Reading mutations in a minibinder against CheD

A tryptophan on one of the target's strands is the landmark of this site, which also takes in neighbouring strands and several loops. The target is the probable chemoreceptor glutamine deamidase CheD from Ectothiorhodospira. Every structure and binding label here comes from computation, and nothing was measured.

Target sequence: MNQDDAVQDIFLGPGDVRIGDANIRLRTVLGSCVSVTLWHPVKKIGGMCHYVIASSLVYRQDQETRFADQAIKVLIESMQKAGCPHNELEAKLFGGGCMFVDERTGQCREGTRVYTENVIKGKALLAQYGLSLKAEHSGGAGHRQLVFDIRTGDVWLKHLPLPEAAQVPVMEKNP

Starting binder: EPDFDSDDEQAIFFLIFYYYMMKELFDILKGKLSEEQKEKLEKILEIMMEEDKNHPWSRVSSDSSQ

Predicted structure:
Amino acid sequence: MNQDDAVQDIFLGPGDVRIGDANIRLRTVLGSCVSVTLWHPVKKIGGMCHYVIASSLVYRQDQETRFADQAIKVLIESMQKAGCPHNELEAKLFGGGCMFVDERTGQCREGTRVYTENVIKGKALLAQYGLSLKAEHSGGAGHRQLVFDIRTGDVWLKHLPLPEAAQVPVMEKNP
Amino acid sequence: EPDFDSDDEQAIFFLIFYYYMMKELFDILKGKLSEEQKEKLEKILEIMMEEDKNHPWSRVSSDSSQ
């Protein structure tokens, strides 16, 4: 099997955690959710998570990988089981986009701070494991598409704003 | 700049994102969308897919210096 002919795309939805080798690209799309990538530059092993919720204060199911702490824990443990200790990993963080815009100002509504909390929590958790970010692309209005190319360690990104039609009354508040 | 997908593959991956985003919205709304609302969402999806086709990928490498 030739590696160039067998590159595999694997899509991660909310709560998914995956690792792979140099024949794999891990893909996801993010609105307010956050993805963290970990990459071992020597072994060419990488992983990604996609979490939805920053805080576990309201929810106490400890193995739910839609929570940031569980997602990052499982991701780091999966990399370690693959022979990639956390001190040899490069970490990146993406997402936390604003999906709802203040109609008057055209800016993100700070009253729904879940997006900011997702980014802040992810960074705090990575720091607790001794991981510093090599790159970050977070916040702002709109959504992101990611392709994590494990062969190179690069994350390829599209950051697109919501169309004006999506920012106006198609999203009714009181159905 | 890499060519990750054919036009059809890009559409499929974008529809997967749109499905998850809309599913969360449906859960928040606790309800059904009218046929008029569904048509508006389909038009929004078409606009987003067209913008996606023309938007280039940006590379985010290891190292803050880029």

The 66-residue binder has two helices and a looping tail that runs along the strand bearing that tryptophan, target W156. Mutations are always in the binder, and each candidate is compared with the template, the best design so far.

Candidate 1 carries F13->M, F14->M, Y20->A and R59->Q. F13 touches target F11 and R27, F14 grazes target Q145, Y20 meets target F11 and P14, and R59 forms a salt bridge with target D154. Does binding improve, decline or hold? Prediction: it likely declines. No reliable pose emerges. Losing aromatic surface and a charge pair together could explain this.

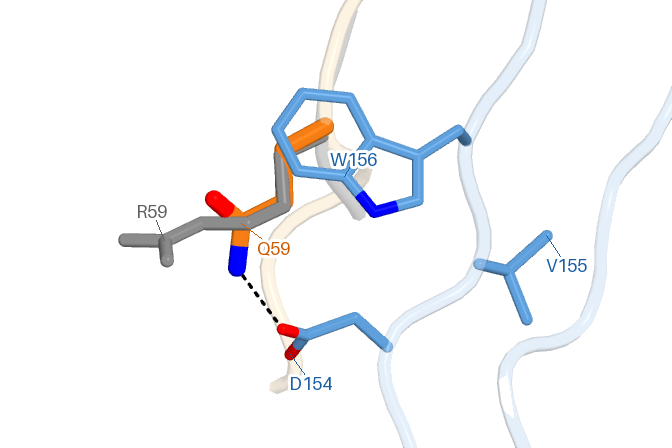
R59->Q near target D154, V155 and W156, with the old side chain gray, the new one orange and target residues blue. The close-ups each come from a single predicted structure, whose polar contacts are dashed; the description keeps to bonds found in a majority of the models.

Candidate 2 makes F17->Q, M21->I, H55->Y and S58->T. In helix 1, F17 touches target V29 and H143, and M21 target M99. In the tail, H55 and S58 hydrogen-bond through backbone to target K158 and L157. Is the change neutral? Prediction: yes, roughly neutral. Q17 hydrogen-bonds to target Q145, I21 meets target H143, and Y55 reaches target H159. The tail's backbone bonds survive, which may explain the tolerance.

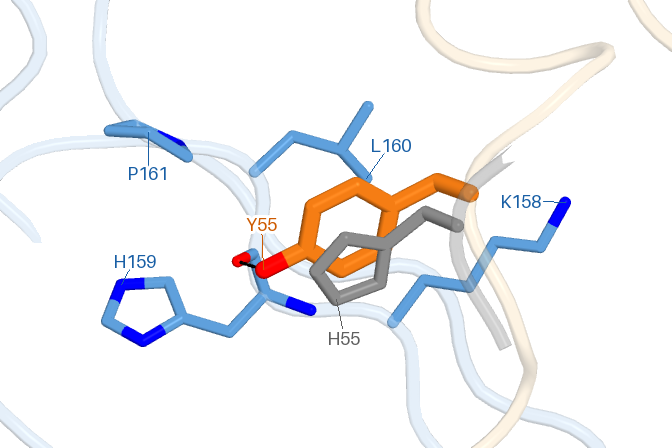
H55->Y beside target K158, H159 and L160.

Candidate 3 combines F14->A, F17->L and E51->I. F17 rests on target V29 and H143, while F14 only brushes target Q145, and E51 target L160 and P161. Beneficial, detrimental or neutral? Prediction: detrimental. The binder finds no dependable placement. Shrinking two helix 1 aromatics at once may cost too much packing.

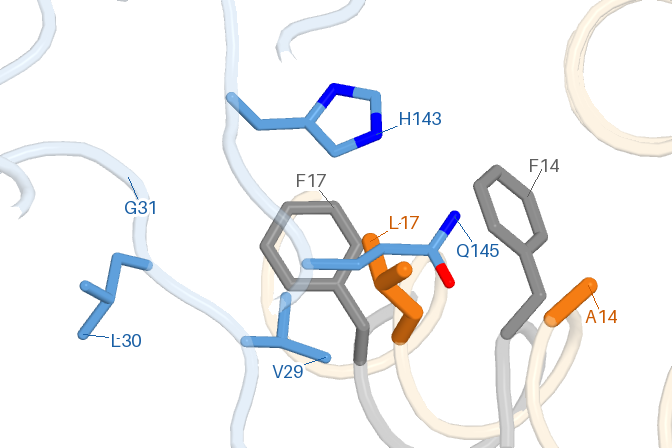
F17->L and F14->A near target V29, H143 and Q145.

Candidate 4 has P2->M, L25->S, H55->T and W57->F. P2 touches target W156, L25 target F100, and H55 target K158 and L160. W57 spans target Q145 to V147 and W156 to K158. Does this strengthen binding? Prediction: no, it stays about the same. The pose shifts, and M2 and S25 give up their predecessors' contacts. T55 and F57 keep most of theirs, and binder E9 gains a salt bridge to target R109, perhaps compensating.

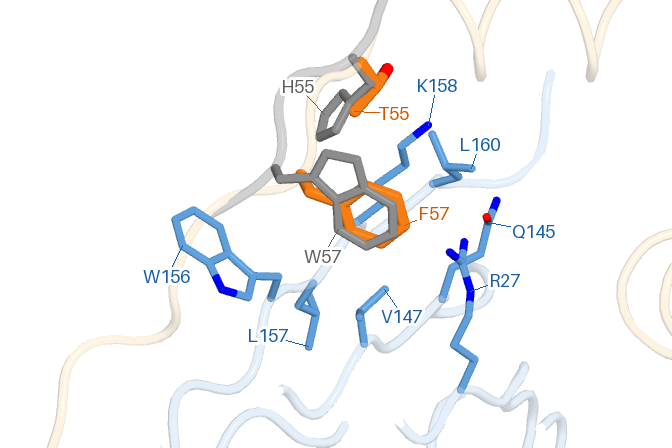
W57->F and H55->T among target Q145, V147, W156, K158 and L160.

Candidate 5 introduces F17->L, Y20->Q, Q37->H and S65->Q. F17 lies against target V29 and H143, and Y20 against target F11 and P14. Q37 and S65 have no lasting partners. True or false: binding strengthens. Prediction: true, and greatly. Q20 hydrogen-bonds to target H50 and the backbone of target V29 and G31. L17 retains the old contacts, H37 touches target E172, and Q65 stays free. Since F17->L also appears in the poorer candidate 3, an amide suited to this polar spot is a plausible but unproven cause. This becomes the template.

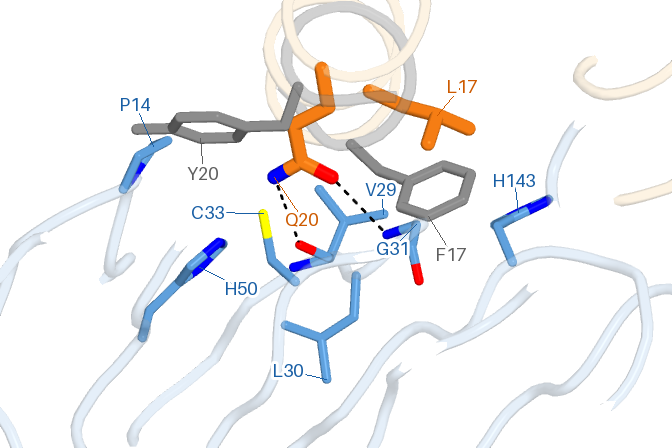
Y20->Q and F17->L near target V29, G31, H50 and H143, with the old binder overlaid on the new pose.

Candidate 6 carries F14->Q, S58->Q and S62->G. F14 now touches target H143, S58 pairs backbones with target L157, and S62 skims target E90, K92 and K134. Would discarding it mean missing a better binder? Prediction: no, binding falls sharply. No trustworthy pose remains. Each replacement of F14 so far accompanies this result, hinting that its ring supports the interface.

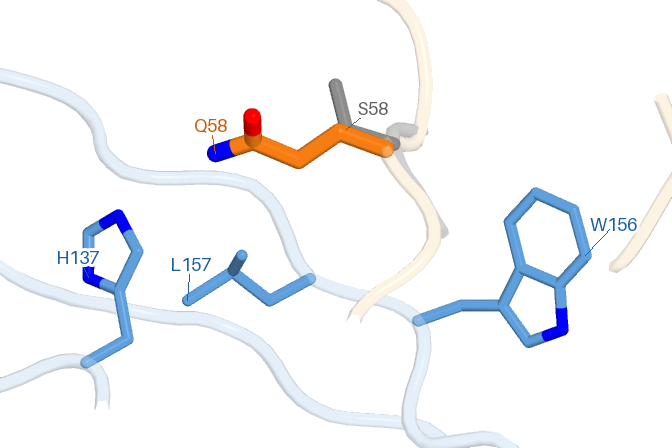
S58->Q beside target H137, W156 and L157.

Candidate 7 makes K32->R, S62->V and D63->E. K32 touches target E172, and the two tail residues lightly meet target K134. Is binding improved, impaired or maintained? Prediction: likely maintained. R32 loses its contact, while V62 leans on target K134 and E63 pairs with its backbone. These peripheral trades seem to cancel.

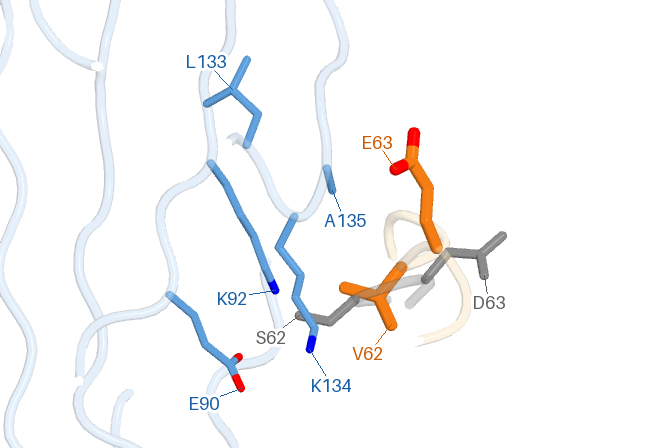
S62->V and D63->E near target E90, K92 and K134.

Candidate 8 combines E24->W, L25->I, E51->T and R59->M. E24 and L25 touch target F100, E51 grazes target L160, and R59 pairs with target D154. Is this neutral for binding? Prediction: no, it is detrimental. W24 meets target M99, but binder positions 24, 25 and 28 all lose target F100. M59 keeps its packing without the salt bridge. Either loss could matter.

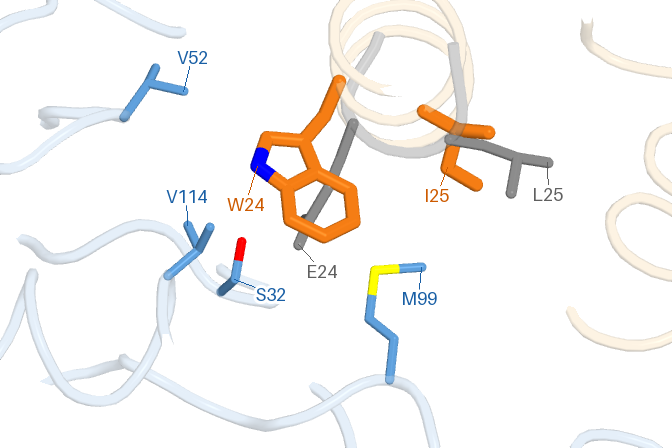
E24->W and L25->I near target S32 and M99, with the old binder overlaid on the new pose.

Candidate 9 has E9->A, K23->Q and E24->D. E9 touches target F11 and sits near the like charge of target D9. K23 hydrogen-bonds to target Y59, and E24 meets target F100. Which label fits: beneficial, detrimental or neutral? Prediction: beneficial. A9 keeps its contact without the repulsion, and the shorter D24 adds a hydrogen bond to target S32. Together they probably outweigh the bond that Q23 loses. This becomes the template.

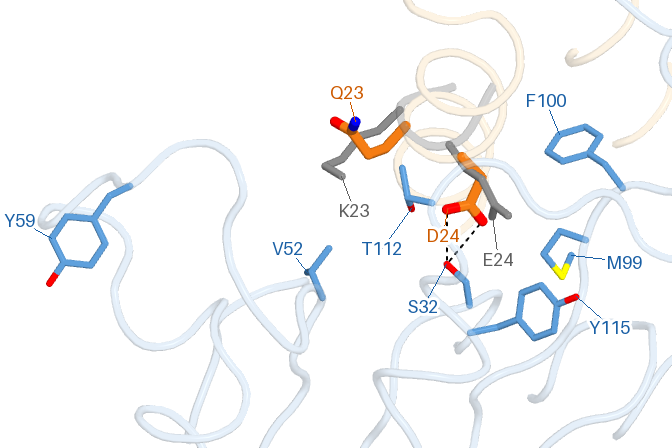
E24->D and K23->Q near target S32, Y59 and F100.

Candidate 10 introduces D8->E, M48->Y and H55->T. D8 has no regular partner, M48 in helix 2 touches target H143 and P163, and H55 meets target K158 and L160. Does binding get stronger? Prediction: no, weaker. Y48 adds target L160 and T55 preserves its contacts, while binder F14 leaves target H143. These small changes do not clearly explain the decline.

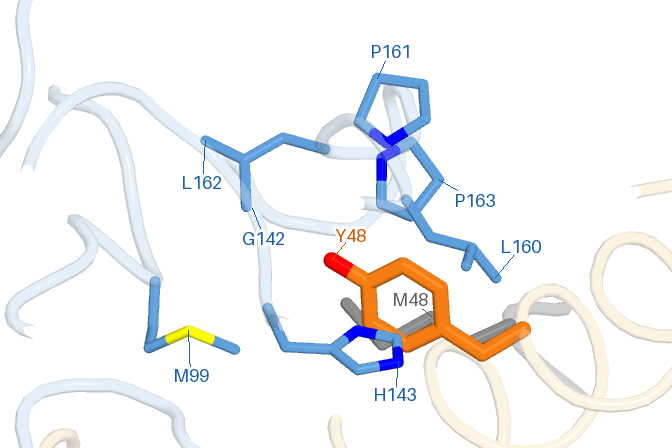
M48->Y among target H143, L160 and P163.

Candidate 11 carries A9->V, D24->W, I28->Y and W57->M. A9 touches target F11, D24 bonds to target S32, I28 meets target F100 and R109, and W57 covers the strands around target W156. True or false: binding improves. Prediction: false, it weakens greatly. No convincing pose is found. Phenylalanine was tolerated at 57, so losing the ring may hurt, as may crowding at 24 and 28.

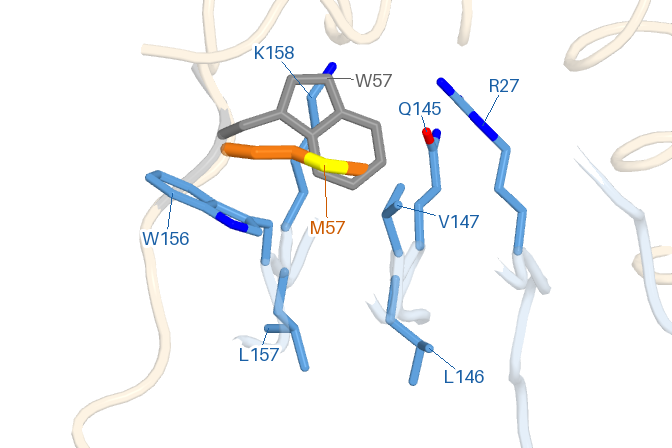
W57->M among target Q145, V147, W156 and K158.

Candidate 12 makes I28->D, D52->W and R59->F. I28 rests on target F100 and R109. D52 hydrogen-bonds to target Q145 and pairs with target K158, as R59 does with target D154. Would skipping it forfeit a better binder? Prediction: no, binding drops steeply. W52 and F59 still touch their neighbours but cannot form salt bridges. D28 gains one with target R109 but leaves target F100, apparently a poor exchange overall.

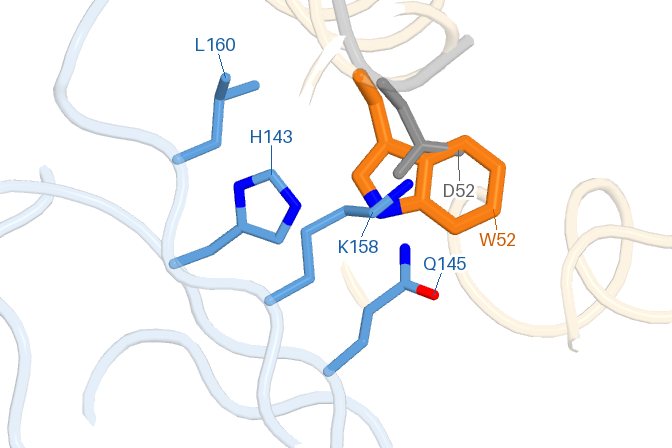
D52->W near target Q145, K158 and L160.

Candidate 13 combines A9->M, I28->V, K40->R and P56->D. A9 touches target F11, I28 target F100 and R109, and P56 just reaches target L157 and K158. K40 hydrogen-bonds to the backbone of target Q167. Does binding rise, fall or hold? Prediction: it likely falls a long way. M9 moves to target R27, V28 moves to target T112, and R40 loses the hydrogen bond. Even conservative swaps may loosen the hold on these target loops.

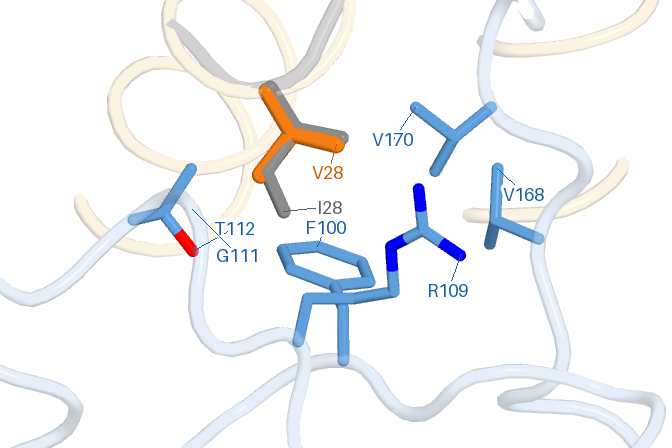
I28->V near target F100, R109 and T112.

Candidate 14 has I16->V, K40->R and H55->R. I16 touches target G13 and V29, K40 bonds to target Q167, and H55 lies against target K158 and L160. Are these changes neutral? Prediction: no, strongly detrimental. V16 loses target G13, and binder A9 loses target F11. Yet R40 keeps its bond and adds a salt bridge to target E103. R55 might repel target K158, but the contacts hardly explain so large a drop.

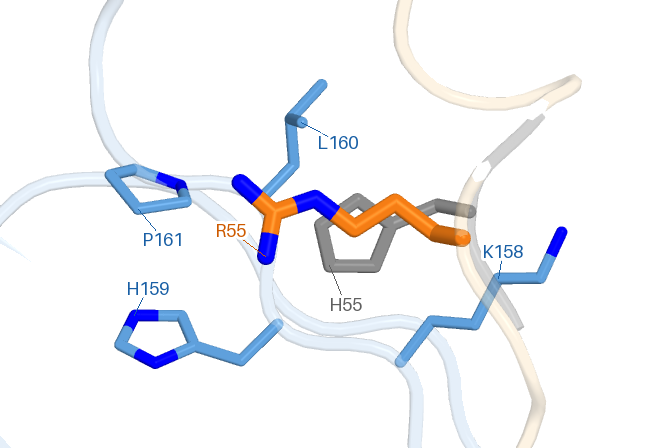
H55->R beside target K158, H159 and L160.

Candidate 15 introduces I28->D, L41->F, S58->N and V60->F. I28 touches target F100 and R109, and L41 brushes target F100. S58 and V60 pair backbones with target L157 and V155, and V60 also meets target F94. Would you call it beneficial, detrimental or neutral? Prediction: strongly detrimental. The backbone pairing persists and F60 reaches target A135 and H137. However, D28 again trades target F100 for a salt bridge, and binder F13 leaves target F11, R27 and T28, suggesting helix 1 is less well seated.

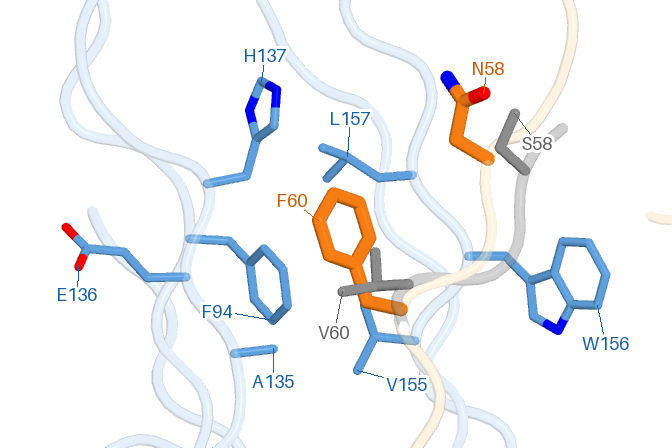
V60->F and S58->N near target F94, H137, V155 and L157.

Candidate 16 carries L25->K, K40->E and H55->R. L25 touches target F100, K40 bonds to target Q167, and H55 meets target K158 and L160. Is binding strengthened? Prediction: no, it weakens. K25 still reaches target F100 and R55 bonds to the backbone of target H159. The likelier costs are that E40, which cannot donate lysine's hydrogen bond, loses contact, and binder F13 again leaves target F11.

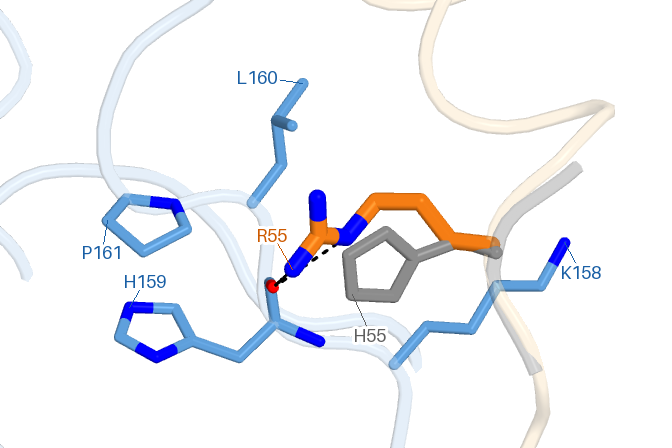
H55->R alongside target K158, H159, L160 and P161.

Candidate 17 makes F13->I, I16->M, M48->Y and P56->R. F13 touches target F11, R27 to V29 and Q145, and I16 target G13 and V29. M48 meets target H143 and P163, and P56 skims target L157 and K158. True or false: binding gets stronger. Prediction: true, it improves. I13 and M16 both contact target F11 and V29, Y48 adds target L160, and R56 stays marginal. Because Y48 also appears in the poorer candidate 10, a closer fit of helix 1 is the more tempting explanation. This becomes the template.

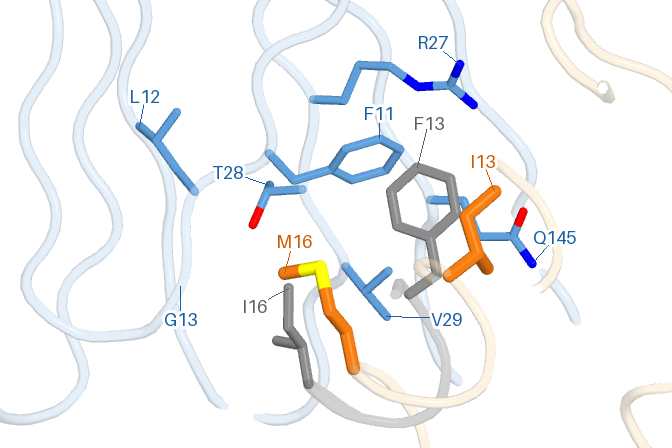
F13->I and I16->M near target F11, V29 and Q145.

Candidate 18 combines D24->E, I44->R, I47->A and R56->Q. D24 hydrogen-bonds to target S32, I44 touches target A166, I47 target P163, and R56 grazes target L157 and K158. Would leaving it out mean losing a better binder? Prediction: no, binding declines. The longer E24 loses target S32, A47 loses contact, and R44 bonds to target Q167 as binder K40 lets go. Both polar fit and nonpolar packing seem to suffer.

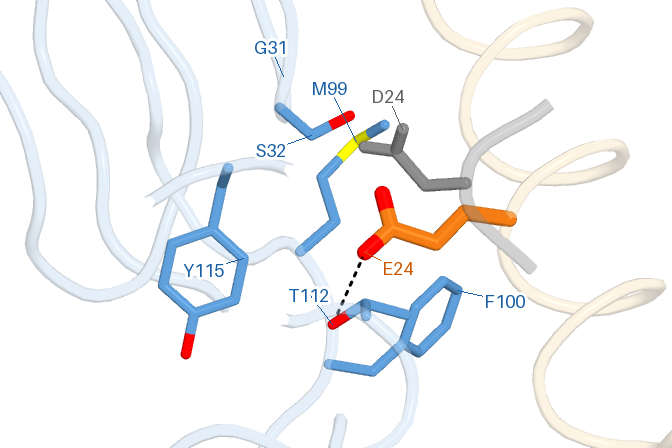
D24->E near target S32, M99 and F100.

The best design is candidate 17, which also inherits the mutations of candidates 5 and 9. It has a confidently modelled interface and is predicted to bind far better than the start.

Final binder: EPDFDSDDAQAIIFLMLYYQMMQDLFDILKGKLSEEHKEKLEKILEIYMEEDKNHRWSRVSSDSQQ

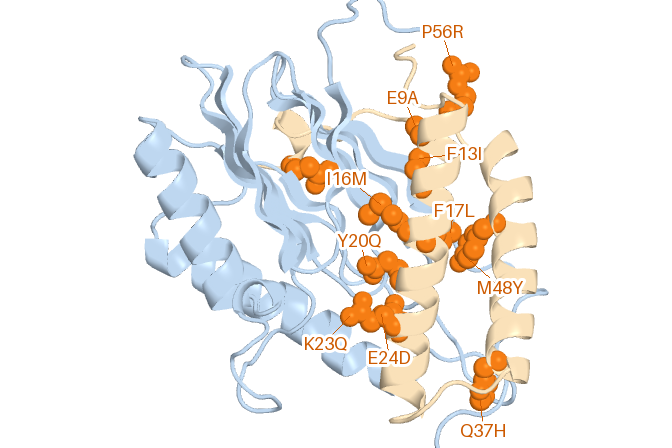
The whole final complex, with the target pale blue, the binder pale orange and side chains that differ from the start as orange spheres.

Because mutations come in groups, preferences at single positions remain inferences. In helix 1, the predictions favor aliphatic side chains at 13, 16 and 17 against target F11, V29 and H143, a small uncharged residue at 9, a short aspartate at 24 for target S32, and isoleucine at 28 against target F100. Glutamine at 20 arrives with the largest predicted gain, although its hydrogen bonds are not among the final design's steady contacts.

In helix 2, they favor K40 for the backbone of target Q167, nonpolar contacts from 44, 47 and 48 around target P163 and A166, and D52 for target Q145 and K158. In the tail, they favor an aromatic at 57, backbone pairing from 58 and 60, and R59 opposite target D154.

The changes to avoid are those that accompany weaker predicted binding: replacing F14, I28 or K40, putting tryptophan at 24 or arginine at 55, and giving up the charges at 52 and 59.